# Designing a minibinder against a Pedobacter ATPase domain protein

The target is a histidine kinase/HSP90-like ATPase domain-containing protein from Pedobacter, possibly just one domain of it.

Target sequence: MTTIKNIHPLSAVVLFDLLKREFPDYINTKLDAMLNIDFVHVYNEINVLFPDIIAGTALTISVSDQEITITDNGPDNDFKTALLEEHLTNFIQMKAG

Its site includes a helix bearing Val13, Phe16, Asp17 and Lys20, a strand from Asp38 to Val42 followed by Tyr43, and nearby Asn47 and Leu49. The 86-residue binder pairs its third strand with the target's strand, flanked by its second strand and second helix.

Starting design: SKRKETKVKTSEELRKLFNEKIEKYKNGEATSIQFIFEDDEEGISFDKSFPLYLKEVLGITEEDLFEMIEEDLKKGKNLRIILEEN

Folding the sequences together gives this model.
């Protein structure tokens, strides 16, 4: 679980729109990949899915006025979700601060 | 793409518009659907694969989703339904 200060602050609605528009290109450029990435926003949470490589919800983002938290829902020792979380964290830090 | 926003005031309006907009989204006429309550910047938004996400990710039915949205509407919140049309 990673916690980021929400300095902007970003709402979950605004963050969902940013992720949908920009995060796929961001992470695919970083990884030199063509990942299919989907998002589901419910109230203060955003579920991040990588349906071609990970079953179910890979990462969950929780948004408050003070902080944004990222939860890795992958099994233990799953290097894929850990790597994806690192890039998601970096992206959100650039937008929230 | 075209962003189409529809304001919803009553539960009766919500039932008709929910059914209509969900079918448009499921038929591929829109790439995303959002139910946004303006006053709180809260809502429920779906990007691509609505039917899969409702059951597999959220574990709820379409009627459950409707009831969640209707509950907030009855509190007097200003609801917009937003489709990103092709």
């Amino acid at each position: 679980m990673t916690t980021i200060k929400n300095i902007h602050p970003l709402s979950a609605v605004v963050l969902f729109d940013l992720l949908k528009r920009e995060f796929p290109d961001y992470i695919n450029t970083k990884l030199d990949a063509m990942l299919n990435i989907d998002f589901v926003h419910v109230y203060n949470e955003i579920n991040v899915l990588f349906p071609d490589i990970i079953a179910g919800t890979a990462l969950t983002i929780s948004v408050s006025d003070q902080e944004i938290t990222i939860t890795d829902n992958g099994p233990d020792n799953d290097f894929k979700t850990a790597l994806l979380e690192e890039h998601l964290t970096n992206f959100i830090q650039m937008k929230a601060g | 793409s075209k962003r189409k926003e529809t304001k919803v005031k009553t539960s009766e309006e919500l039932r008709k518009l929910f059914n209509e907009k969900i079918e448009k989204y499921k038929n591929g006429e829109a790439t995303s659907i959002q139910f946004i309550f303006e006053d709180d910047e809260e809502g429920i938004s779906f990007d691509k694969s609505f039917p899969l996400y409702l059951k597999e990710v959220l574990g709820i039915t379409e009627e459950d989703l409707f009831e969640m949205i209707e509950e907030d509407l009855k509190k007097g919140k200003n609801l917009r339904i937003i489709l990103e049309e092709n």

All structures and binding effects here are computed estimates, not measurements. Mutations always refer to the binder, and each variant is built on and compared with the current lead, initially the starting design.

## 1. Q34H+L58V

Binder Gln34, in strand 2, rests against target Phe16, while Leu58, in helix 2, covers target Val40 and Val42. Following Q34H+L58V, the target is predicted to be bound less well. His34 still meets Phe16, but Val58 reaches only Val42. Reduced hydrophobic coverage may contribute, though neither mutation is isolated.

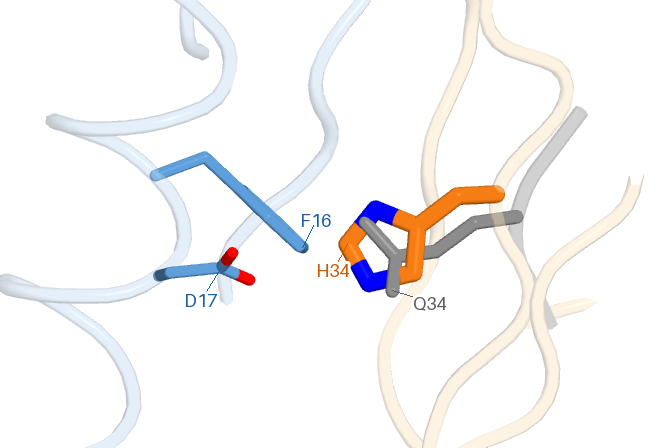
Q34H beside target Phe16 and Asp17, with the old side chain gray, the new one orange and target residues blue. Dashes in these pictures mark polar contacts in a single prediction; only those that persist from model to model count as bonds in the text.

## 2. S32Q+Q34L

Binder Ser32, in strand 2, hydrogen-bonds to target Lys20, and Gln34 touches target Phe16. The double mutant is classed as affinity-reducing in the prediction. No reliable bound arrangement emerges, so the cause cannot be traced to particular contacts.

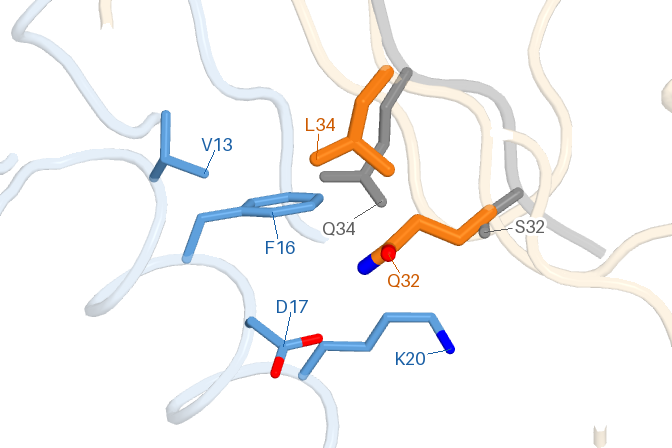
S32Q+Q34L with target Val13, Phe16, Asp17 and Lys20.

## 3. S32H+G43N

Binder Ser32 contacts target Lys20, while Gly43, in strand 3, pairs its backbone with target Tyr43. Applied to the current lead, S32H+G43N is predicted to disfavor binding strongly. The binder's placement becomes uncertain. A side chain replacing glycine might crowd the strand pairing, but His32 could also be responsible.

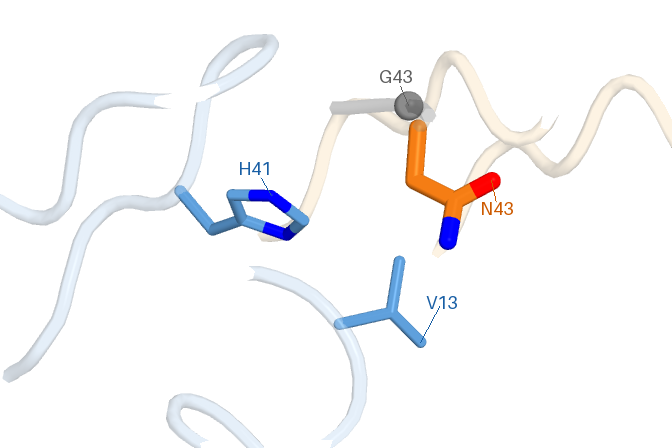
G43N near target Val13 and His41.

## 4. Q34Y+S45M

Binder Gln34 and Ser45 both touch target Phe16, and Ser45, in strand 3, also hydrogen-bonds to target His41. The Q34Y+S45M form is expected to grip the target far less tightly. The complex cannot be modelled with confidence. Methionine lacks serine's hydroxyl, and two larger side chains may overfill the space around Phe16.

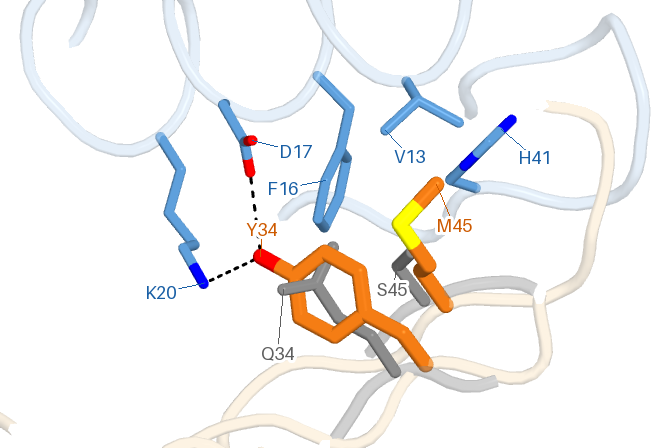
Q34Y+S45M amid target Val13, Phe16, Asp17, Lys20 and His41.

## 5. L58M+E84T

Binder Leu58 covers target Val40 and Val42, and Glu84, in strand 4, grazes target Lys20. Following these mutations, predicted binding is about the same, and the lead is retained. Met58 keeps only Val42, and Thr84 remains peripheral. Binder Tyr53 trades packing against target Asp38 for packing and a hydrogen bond with target Asn47, perhaps offsetting the loss.

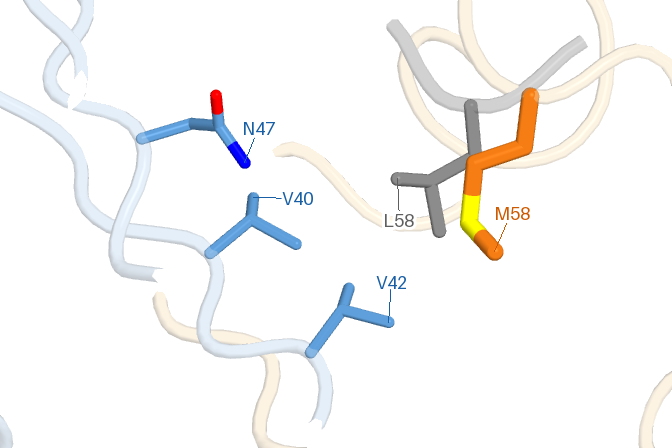
L58M beside target Val40, Val42 and Asn47.

## 6. E42D

Binder Glu42, in strand 3, only brushes target Tyr43. The mutant's computed classification is affinity-enhancing, and it becomes the current lead. Asp42 now lies against Tyr43. Since the charge is unchanged, the shorter side chain probably fits the ring better.

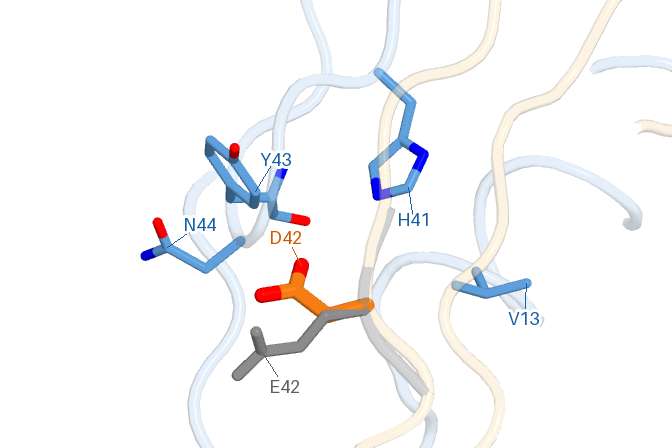
E42D with target Val13, His41, Tyr43 and Asn44.

## 7. I36V+L58A

Binder Ile36, in strand 2, touches target Val13, and Leu58 spans target Val40 and Val42. Applied to the current lead, the pair disfavors predicted binding. Val36 retains its contact, but Ala58 makes none consistently, and binder Val57 loses target Asn47. A new hydrogen bond from binder Ser49 to target Asp38 apparently cannot replace the lost packing.

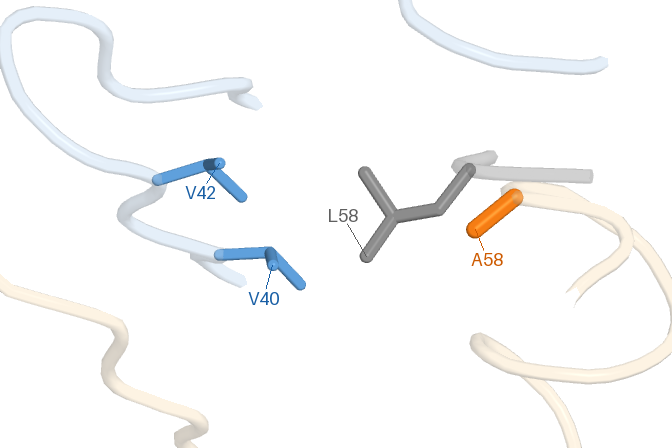
L58A opposite target Val40 and Val42.

## 8. I36K+D42E

Binder Ile36 sits against target Val13, and Asp42 against target Tyr43. This form is modelled as gripping the target far less tightly. No dependable pose is found. Restoring Glu42 undoes an earlier gain, and charged lysine is probably a poor partner for nonpolar Val13.

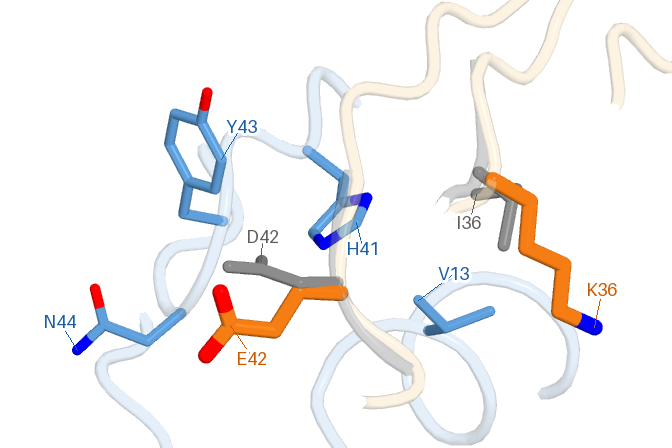
I36K+D42E with target Val13, His41, Tyr43 and Asn44.

## 9. L58F+E84R

Binder Leu58 contacts both valines of the target strand, while Glu84 skims target Lys20. Following L58F+E84R, weaker binding is predicted. Phe58 meets target Val40 and Asn47 but misses Val42, and Arg84 grazes target Asp17. At Lys20, binder Asp47 gains a salt bridge while Ser32 loses its hydrogen bond. The rigid ring may fit less well than leucine.

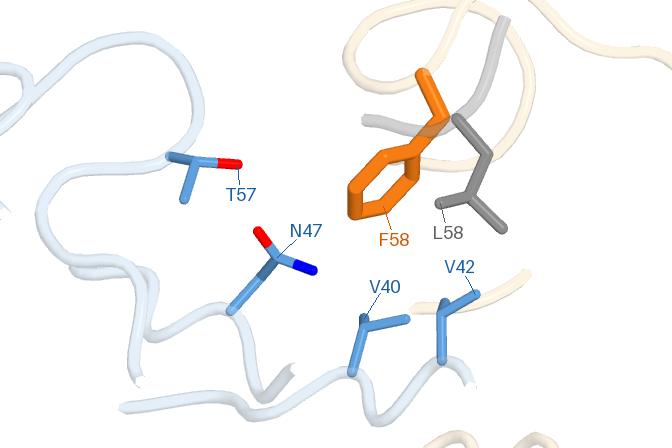
L58F among target Val40, Val42, Asn47 and Thr57.

## 10. T31P

Binder Thr31, in strand 2, has no consistent target contact. The prediction classes this mutant as affinity-reducing. Pro31 has no steady contact either. Binder Glu84 gains a salt bridge with target Lys20, and binder Lys48 loses a hydrogen bond to target Asn36. These shifts offer no clear explanation, though proline, lacking a backbone NH, may disturb the strand.

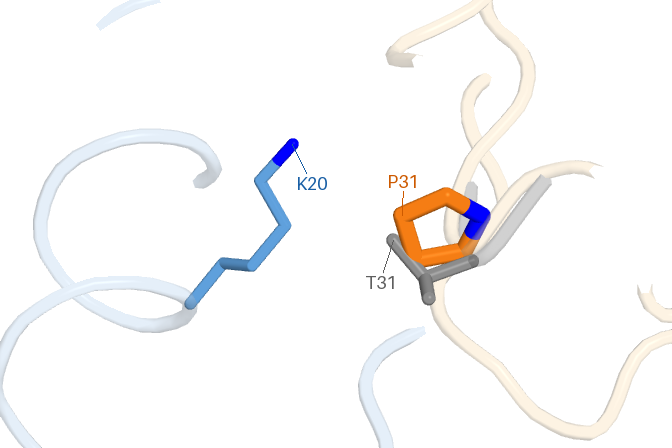
T31P near target Lys20.

## 11. K48E

Binder Lys48, in a loop, hydrogen-bonds to target Asn36 and the Ile37 backbone and leans on target Asp38. Applied to the current lead, K48E is expected to disfavor binding. Glu48 keeps none of these contacts, and binder Ser32 loses its bond to target Lys20. Placing another acid near binder Asp47 and target Asp38 plausibly adds repulsion.

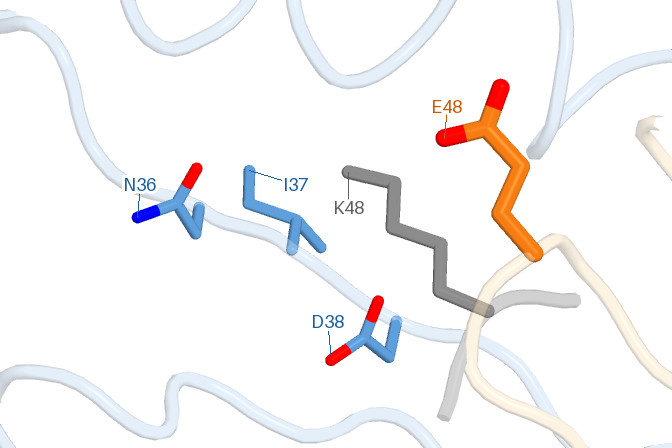
K48E beside target Asn36, Ile37 and Asp38.

## 12. K48H+V57M

Binder Lys48 engages target Asn36, Ile37 and Asp38, while Val57, in helix 2, touches target Asn47. The K48H+V57M form has a looser predicted grip. His48 hydrogen-bonds only to Asp38, and Met57 moves onto target Val40 and Leu49. Binder Leu58 loses Val40, suggesting that methionine displaces existing packing.

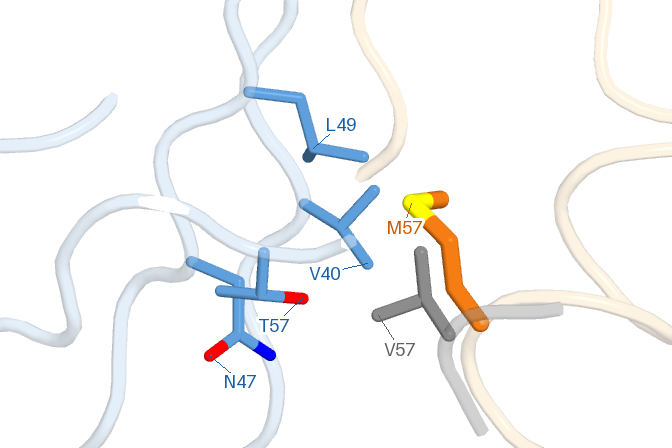
V57M with target Val40, Asn47, Leu49 and Thr57.

## 13. E38D+F50D

Binder Glu38 and Phe50 lie in loops, neither steadily touching the target. Following E38D+F50D, the target is predicted to be bound better, and this variant becomes the current lead. Neither aspartate makes steady contact. Binder Asp47 no longer sits close to like-charged target Asp38, while Lys48 loses its two hydrogen bonds but forms a salt bridge with that aspartate. The benefit is probably indirect and cannot be assigned to either mutation.

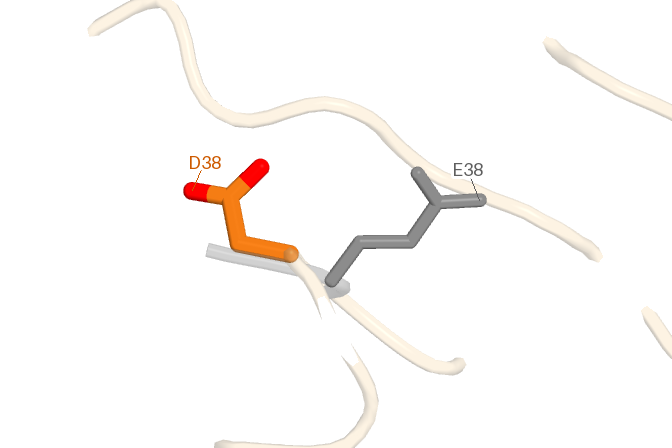
E38D, with no target residue close enough to be drawn.

## 14. D47A+K48E

Binder Asp47, in strand 3, touches target Phe16, Lys20 and Phe39, and Lys48 is salt-bridged to target Asp38. The double mutant is computed to be affinity-enhancing and becomes the current lead. Ala47 keeps Phe16, Lys20 and the backbone pairing with Phe39. Glu48 lies against target Asp38 and Val40, and binder Thr31 replaces Ser32 as Lys20's hydrogen-bond partner.

K48E alone hurt an earlier lead, so context matters. Removing the neighboring acid may make Glu48 acceptable, although the binder's loops have also changed since then.

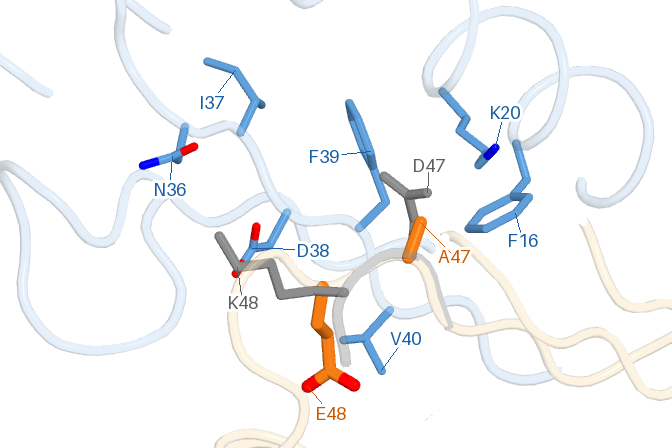
D47A+K48E with target Phe16, Lys20, Asn36, Ile37, Asp38, Phe39 and Val40.

## 15. A47R

Binder Ala47 contacts target Phe16 and Lys20 and pairs with Phe39. Applied to the current lead, A47R is roughly binding-neutral in the prediction and is not carried forward. Arg47 preserves these contacts and adds a hydrogen bond to the target's Ile37 backbone. The position evidently has room, but an extra bond need not bring a net gain.

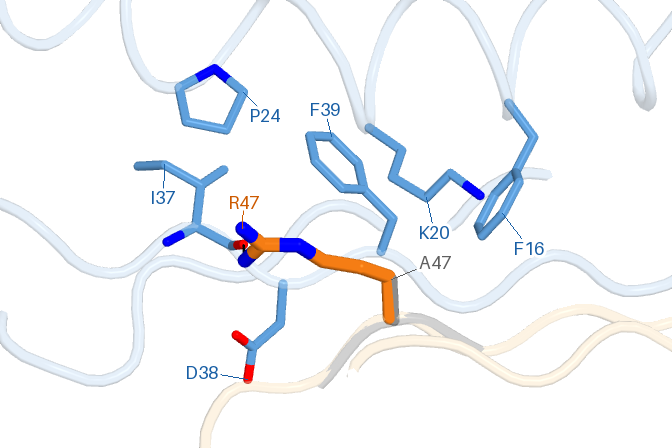
A47R with target Phe16, Lys20, Pro24, Ile37, Asp38 and Phe39.

## 16. Q34G+I36E

Binder Gln34 rests on target Phe16 and hydrogen-bonds to target Asp17, while Ile36 covers target Val13. The Q34G+I36E form is predicted to grip far less tightly. Gly34 loses both contacts, Glu36 hardly reaches Val13, and binder Ser45 loses a hydrogen bond to target His41. Uncovering the helix's hydrophobic face likely explains much of the decline.

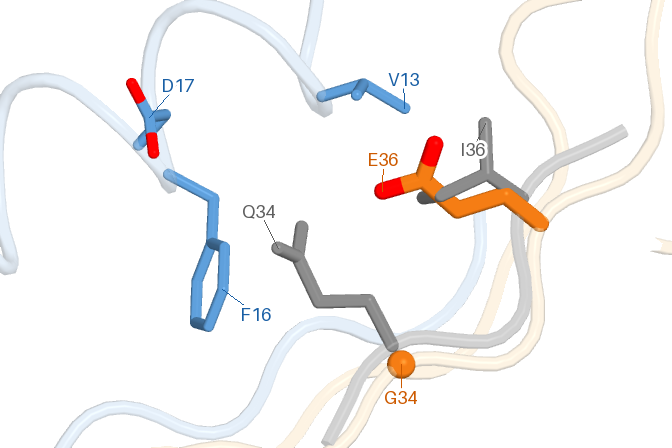
Q34G+I36E facing target Val13, Phe16 and Asp17.

## What the target wants

The best design is variant 14, carrying E38D+E42D+D47A+K48E+F50D. Its interface is confidently modelled, and its predicted binding is far better than the starting design's.

Final design: SKRKETKVKTSEELRKLFNEKIEKYKNGEATSIQFIFDDDEDGISFAESDPLYLKEVLGITEEDLFEMIEEDLKKGKNLRIILEEN

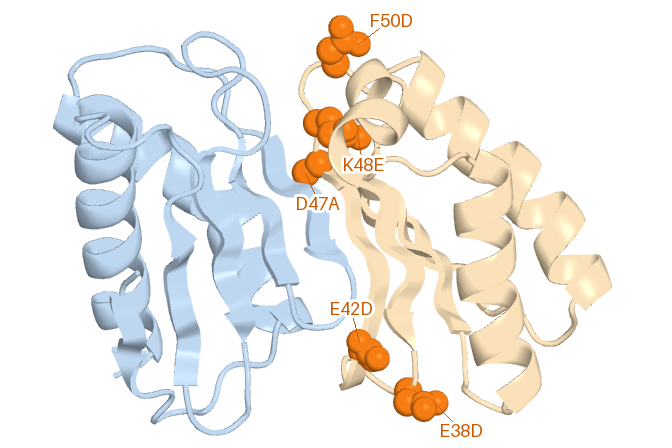
The final complex, with the target pale blue, the binder pale orange and side chains that differ from the start as orange spheres.

The predictions favor a strand-paired core, with binder Gly43, Ser45 and Ala47 bonded to the backbone of target Tyr43, His41 and Phe39. Binder Ile44 and Phe46 cover target Val42 and Val40, supported by Val57 and a medium-sized hydrophobic residue at 58, leucine or possibly methionine. At binder position 42, aspartate suits target Tyr43 better than glutamate.

Against the target helix, they favor nonpolar Ile36 on Val13, Gln34 across Phe16 and Asp17, and small polar residues at 31 and 32 beside Lys20. Binder position 47 accepts alanine or arginine, and Glu48 is favored only alongside Ala47 and the loop aspartates at 38 and 50, or with Arg47 in that same background.

The predictions argue against proline at binder position 31, charge at 36, acids at both 47 and 48, and added bulk at 32, 43 or 45. Most of these warnings come from paired mutations, so individual blame remains uncertain.